How does a small protein grip a surface that offers almost nothing to hydrogen-bond with? The site in question, on a coenzyme Q-binding protein COQ10 START domain-containing protein from Bacteroidota, is a mostly helical patch rich in leucine, isoleucine and phenylalanine, with an arginine at one end. A helical minibinder has to match its shape and its chemistry while keeping its own fold.

Here is the target: MRPKRLEFTSIVPRSLEETWDFFSRPENLEKLTPEDVSFNILSPVQGVKMYEGMIIQYRVSPFPGFSTDWVTEITQIKHHHHFIDDQRVGPFALWHHQHFFQSLGPNRTEMKDILHYAAPLGPLGTLADLIFVNRQVRGIFEAREAAIKRLFPE

And here is the starting binder, our first lead: NHEEEDLEDDEFIRETIDELFDEKGENAADELFNFLSIFMSPSFIKQARKEFSQADPSREGQKQFLKTFLIDYFRGLLAKERANQ

Modelled complex:
């Protein structure tokens, strides 16, 4: 297994508290996905804040021609600092996503995403990552950056 | 440095094709093309299969064709992405 590490940084023109409140609520995940990505939260998350051990189920299409159920566990939360989500069931051999938050001022928050993922095992999975999966994963974060600008205008 | 990363990717592809043939034997090429058809256009795959059928049919000839094909394809993807950044 050969995990890839991707790092993304975004600036949200809001306070740490406001940014954390938005991103620590699973119901808001759909607001961060582009319309051309099928993403449906199946778990009852309306009005719910994340907690350690929380299980969230989605129906997702992470890349063209592939649609799957995905089960995430929220494995760690440190209030106003970070949370970690881990795939328990899904298309990847590994998916470990750390979300860090740091205040840069009263109306400026840095978000840093560190993702470790691995395509399914075997040589075909390796080729899928080189050709397709890495680029689709990067594209998800590019779309997230665009959504942040739309949801949190200056 | 892109050149060093590209050489590492080339070697990675070569090793991966060797592994595929070790696992799948004579079925390796068909399984690869069927898999690649998920990501590549039908007309591109059809042309690649045609060229593959005209190449050296030995196991080593098949491996060499597929290694060159994928290395060229992947370098093409990287060049396109670098132009868009």

Each mutant is made from the current lead and compared with it. All the structures and effects on binding that follow are computed predictions, and none is a laboratory measurement.

## Mutant 1: L77->R

L77->R gives a poorer predicted binder. In the binder's fourth helix, L77 rests against the target's I131, and with arginine there the complex has no reliable pose. A charge is probably a poor partner for that branched hydrocarbon.

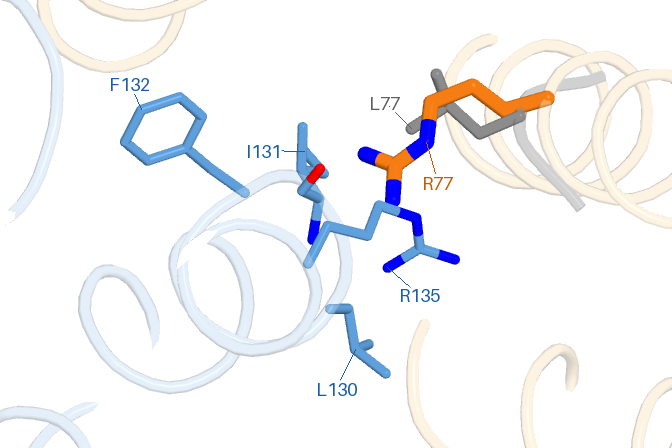
L77->R laid onto the earlier pose, with the old side chain in gray, the new one in orange and target residues L130, I131, F132 and R135 in blue. Dashes in these pictures mark polar contacts in a single prediction; the text counts only contacts that most of the models share.

## Mutant 2: D9->E

D9->E is predicted to be harmless. D9, in the first helix, only grazes the target's L130. The mutant cannot be placed with confidence, so contacts tell us little, but the charge is conserved. We keep aspartate.

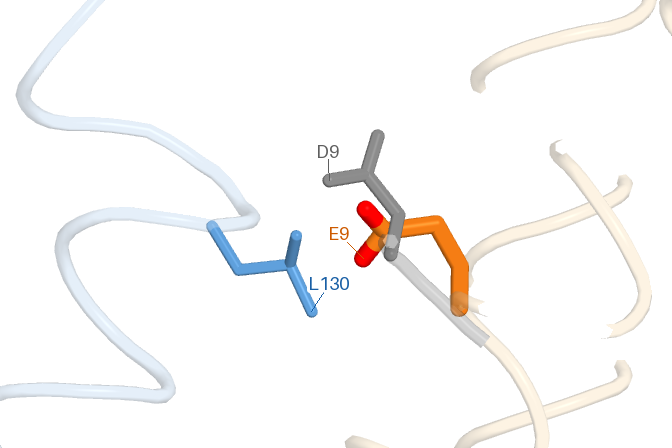
D9->E beside target residue L130.

## Mutant 3: F74->H

F74->H brings a large predicted gain and becomes the current lead. From the fourth helix, phenylalanine meets only the target's L130, whereas histidine also reaches I131. Elsewhere, binder residues L36, I38 and F39 pick up the target's F132, F66 and F63 respectively, while F35 lets go of the target's L127. The smaller, more polar ring may let the whole binder settle differently.

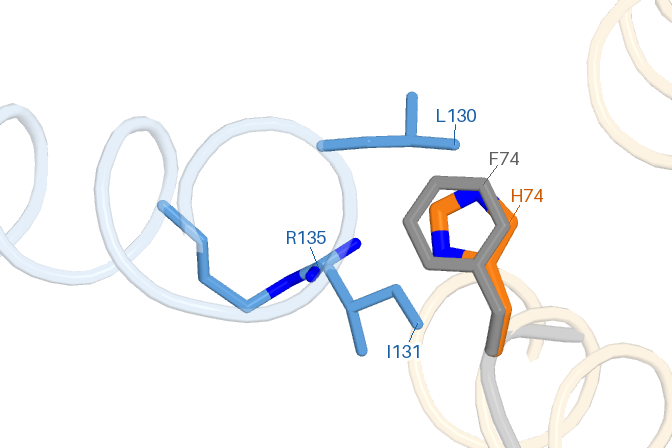
F74->H with target residues L130, I131 and R135, the old binder laid onto the new pose.

## Mutant 4: E19->Q

With E19->Q, predicted binding is about the same, and the current lead stands. Acid and amide both lean on the target's P123 from the first helix, which suggests that this contact does not depend on charge.

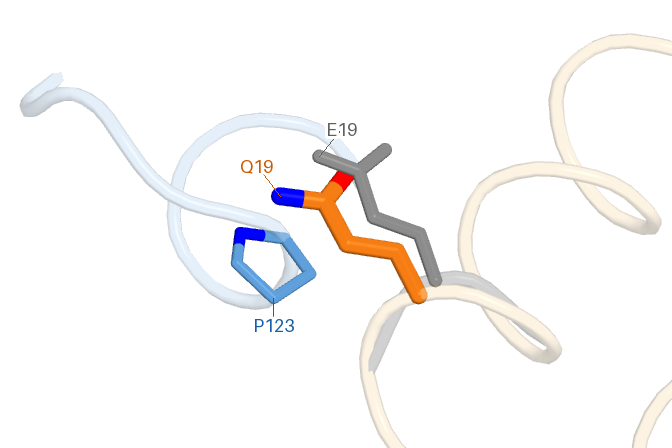
E19->Q next to target residue P123.

## Mutant 5: L70->E

L70->E is predicted to bind far worse. L70, in the fourth helix, nestles against the target's L127 and I131, and glutamate leaves no dependable pose. Burying a carboxylate there would strip away its water with nothing to compensate.

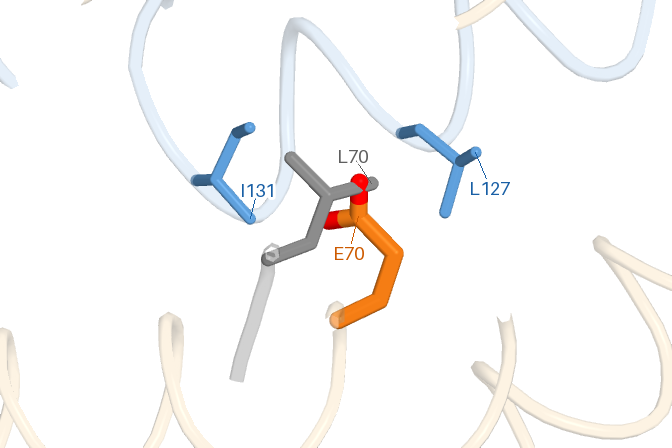
L70->E with target residues L127 and I131.

## Mutant 6: L70->A

L70->A is also a large predicted loss, again without a convincing pose. Alanine adds no charge, but it is probably too short to reach the target's L127 and I131. Together, the two substitutions suggest that this position needs nonpolar bulk.

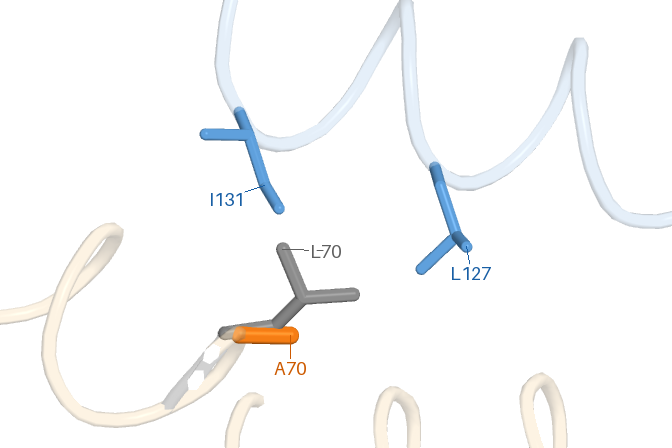
L70->A laid onto the earlier pose, near target residues L127 and I131.

## Mutant 7: L77->Q

L77->Q is predicted to be harmful. In the current lead, L77 lies against the target's R135, and so does glutamine, so the contacts do not explain the loss. Since arginine also fares worse, a nonpolar side chain seems preferred here.

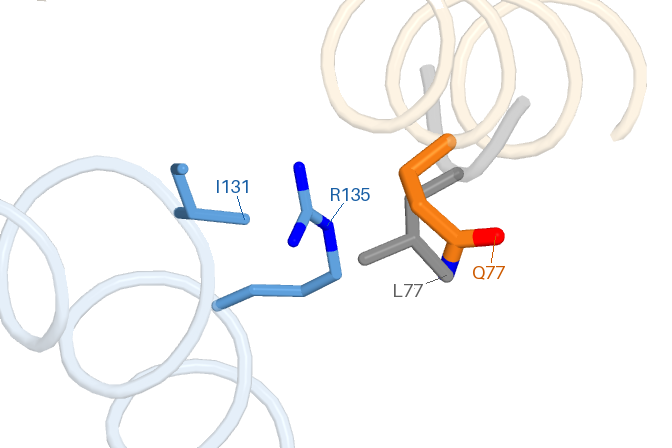
L77->Q alongside target residues I131 and R135.

## Mutant 8: I13->Y

I13->Y makes a much poorer predicted binder. Isoleucine fits against the target's L127 and L130 from the first helix, while the mutant's placement is uncertain. A long ring tipped with a hydroxyl may be too large or too polar for the space.

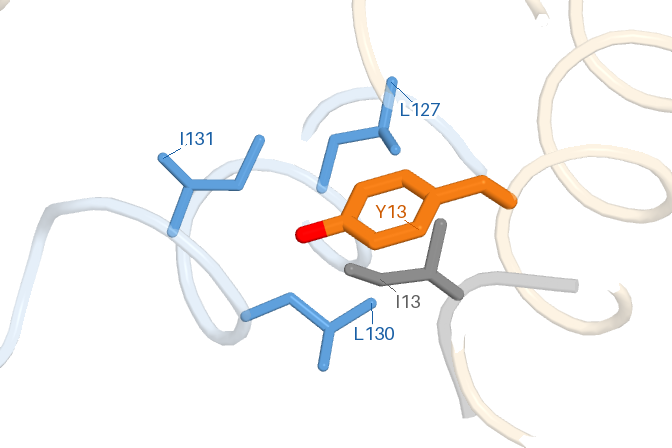
I13->Y among target residues L127, L130 and I131.

## Mutant 9: F39->Y

F39->Y leaves predicted binding essentially unchanged and is not kept. F39, in the second helix, touches the target's F63, A128, F132 and V133, and tyrosine retains all but V133. The shared aromatic ring appears to do the work.

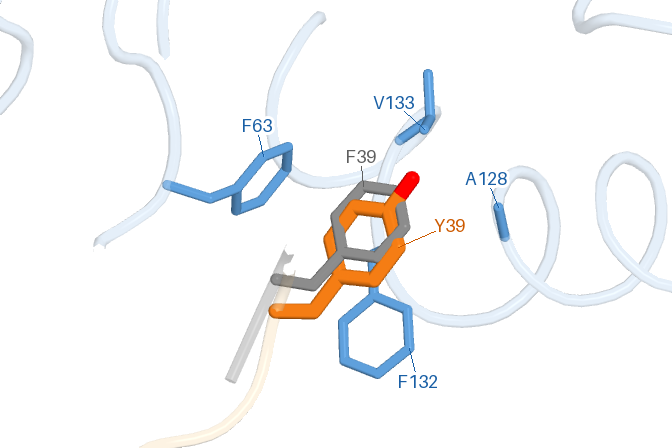
F39->Y with target residues F63, A128, F132 and V133.

## Mutant 10: L32->R

L32->R is a predicted loss. L32, in the second helix, just brushes the target's L124 and L127, and arginine finds no lasting partner. The binder shifts, and although new contacts form, its E19 and L20 leave the target's P123, with L20 also leaving L124. Even a lightly touching leucine may help set the pose.

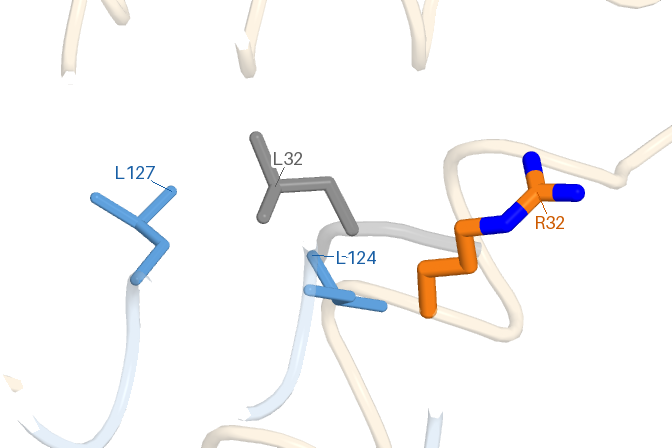
L32->R near target residues L124 and L127.

## Mutant 11: I38->W

The I38->W mutant is predicted to bind worse. This second-helix position trades the target's F66 for T68. The binder's S37 and S41 gain the target's F66 and F63 respectively, but its F39 loses F63. The bulky indole perhaps disrupts a useful meeting of aromatic rings.

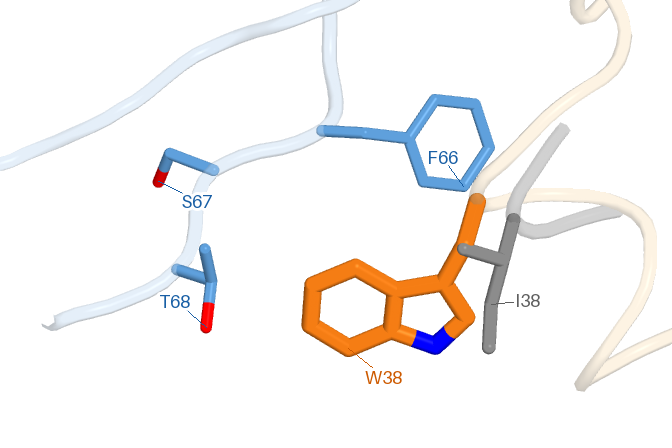
I38->W beside target residues F66, S67 and T68.

## Mutant 12: F12->E

F12->E is predicted to be helpful, and it joins H74 in the current lead. In the first helix, phenylalanine covers the target's T126 and L130, while glutamate keeps only L130. The binder's L32 gains the target's L124 and its F35 gains L121 and G125, as its L36 and L77 release F132 and R135 respectively. No new salt bridge appears, so the benefit may come from this repacking.

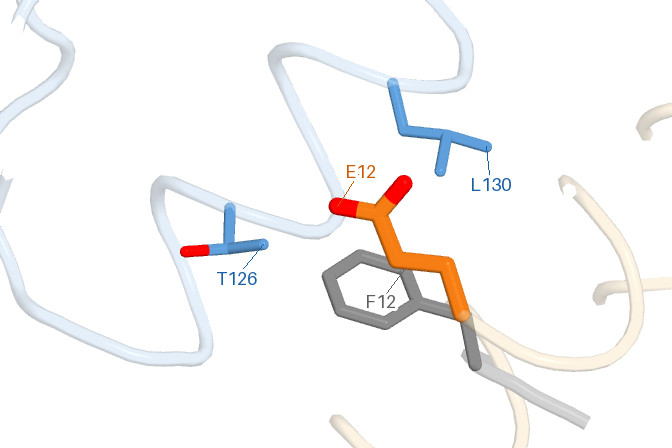
F12->E with target residues T126 and L130.

## Mutant 13: Y73->R

Y73->R causes a large predicted loss. Tyrosine, in the fourth helix, lies across the target's I131 and F132, and arginine holds neither. The binder's M40 also loses F132, and its H74 loses I131. The target's R2 gains a hydrogen bond from the binder's T16 and a salt bridge from E19, but these apparently cannot replace the nonpolar packing.

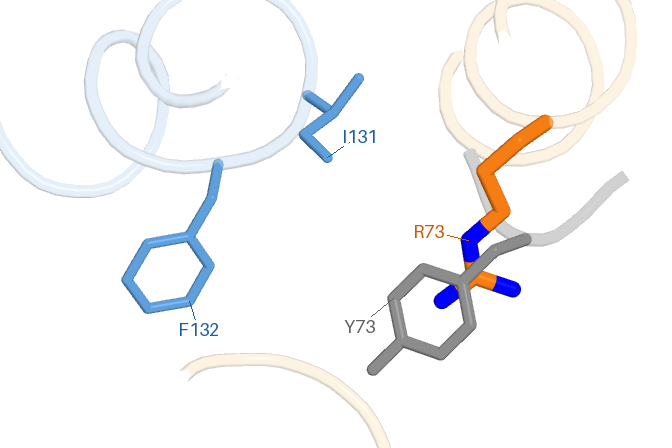
Y73->R next to target residues I131 and F132.

## Mutant 14: I17->R

I17->R is predicted to be very harmful. I17, in the first helix, makes only glancing contact with the target's L127, yet arginine leaves no trustworthy pose. So faint a contact hardly explains this; perhaps a long, charged side chain disturbs the binder's own packing.

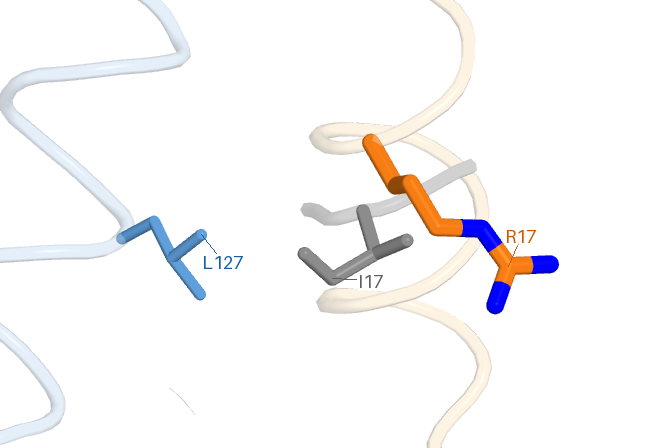
I17->R near target residue L127.

## Mutant 15: L20->Y

L20->Y is neutral for predicted binding, so leucine stays. Both side chains reach from the first helix to the target's P123 and L124. Binder residues L32, F35 and H74 lose the target's L124, G125 and L130 respectively, at no evident cost.

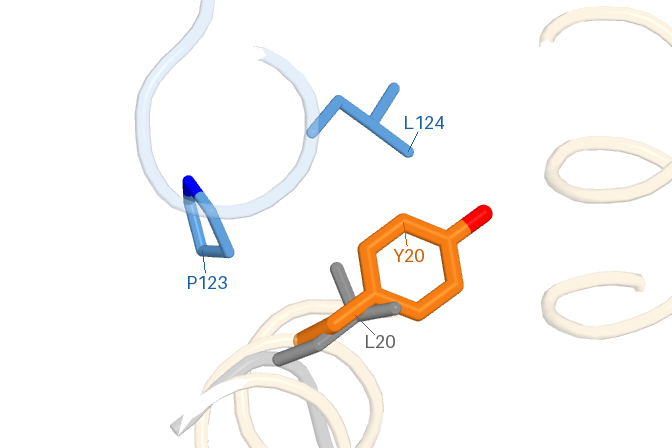
L20->Y with target residues P123 and L124.

## Mutant 16: H74->L

H74->L yields a poorer predicted binder. Leucine keeps the target's I131 but drops L130, and among other shifts the binder's I13 comes away from the target's L127 and L130. Histidine outranks both leucine and phenylalanine, so its shape or polarity seems to matter more than greasiness.

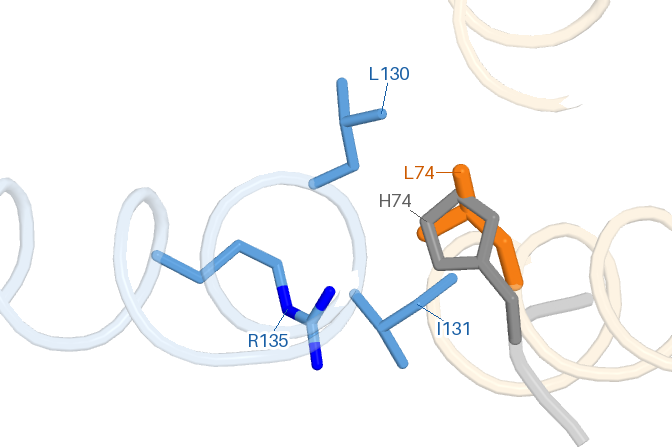
H74->L among target residues L130, I131 and R135.

## Mutant 17: E31->Q

E31->Q makes no real difference to predicted binding and is not carried forward. Either side chain merely skims the target's L124 from the second helix, so the charge probably plays little part in the interface.

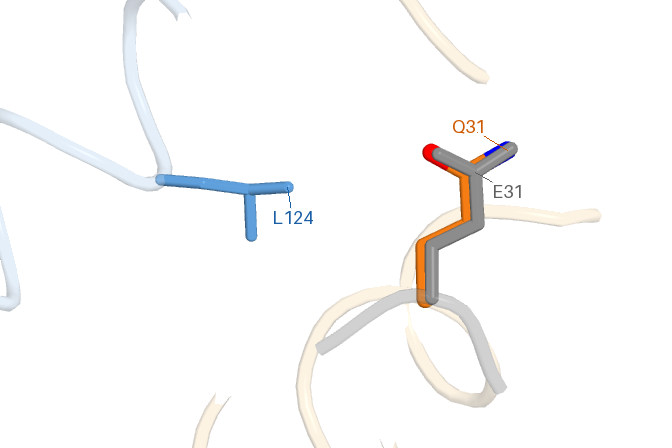
E31->Q beside target residue L124.

## Mutant 18: F35->T

F35->T is a better predicted binder and becomes the current lead. In the second helix, phenylalanine spreads over the target's L121, L124, G125 and A128, while threonine touches only L124. Meanwhile the binder's I38 gains the target's F63. A smaller side chain may let the helix sit more comfortably, even though it covers less surface.

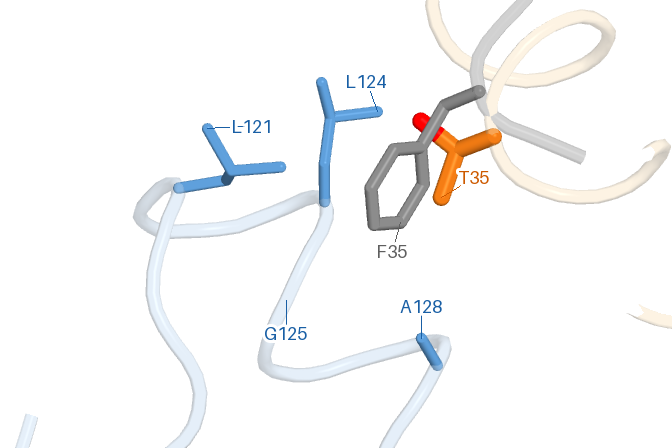
F35->T with target residues L121, L124, G125 and A128.

## What this target wants

The best design overall carries F12->E/F35->T/F74->H and is predicted to bind far better than the start, with a confidently modelled interface.

Its sequence is: NHEEEDLEDDEEIRETIDELFDEKGENAADELFNTLSIFMSPSFIKQARKEFSQADPSREGQKQFLKTFLIDYHRGLLAKERANQ

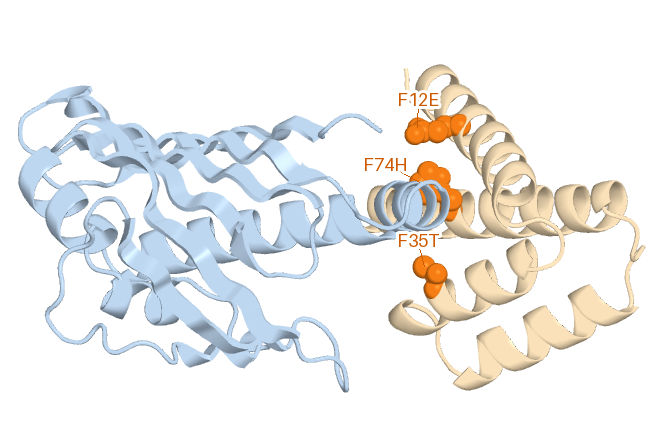
The whole final complex, with the target in pale blue, the binder in pale orange and the side chains of F12->E/F35->T/F74->H as orange spheres.

The predictions favor a binder that surrounds the target's helical patch with well-fitted, largely nonpolar side chains. The binder's I13, L70 and Y73 together cover the target's L127, L130, I131 and F132, with support from its own I17, L32 and L77. Binder position 39 takes either phenylalanine or tyrosine against the target's F63 and F132, and position 20 takes leucine or tyrosine against P123 and L124. The binder's E81 forms a salt bridge with the target's R135, though no mutant tests its worth.

Larger and greasier is not always favored: the predictions prefer histidine at binder position 74, glutamate at 12 and threonine at 35 to phenylalanine, and they tolerate conservative polar swaps at 9, 19 and 31. They argue against charge at 17, 32, 70, 73 and 77, a polar amide at 77, a short side chain at 70, and bulky rings at 13 and 38.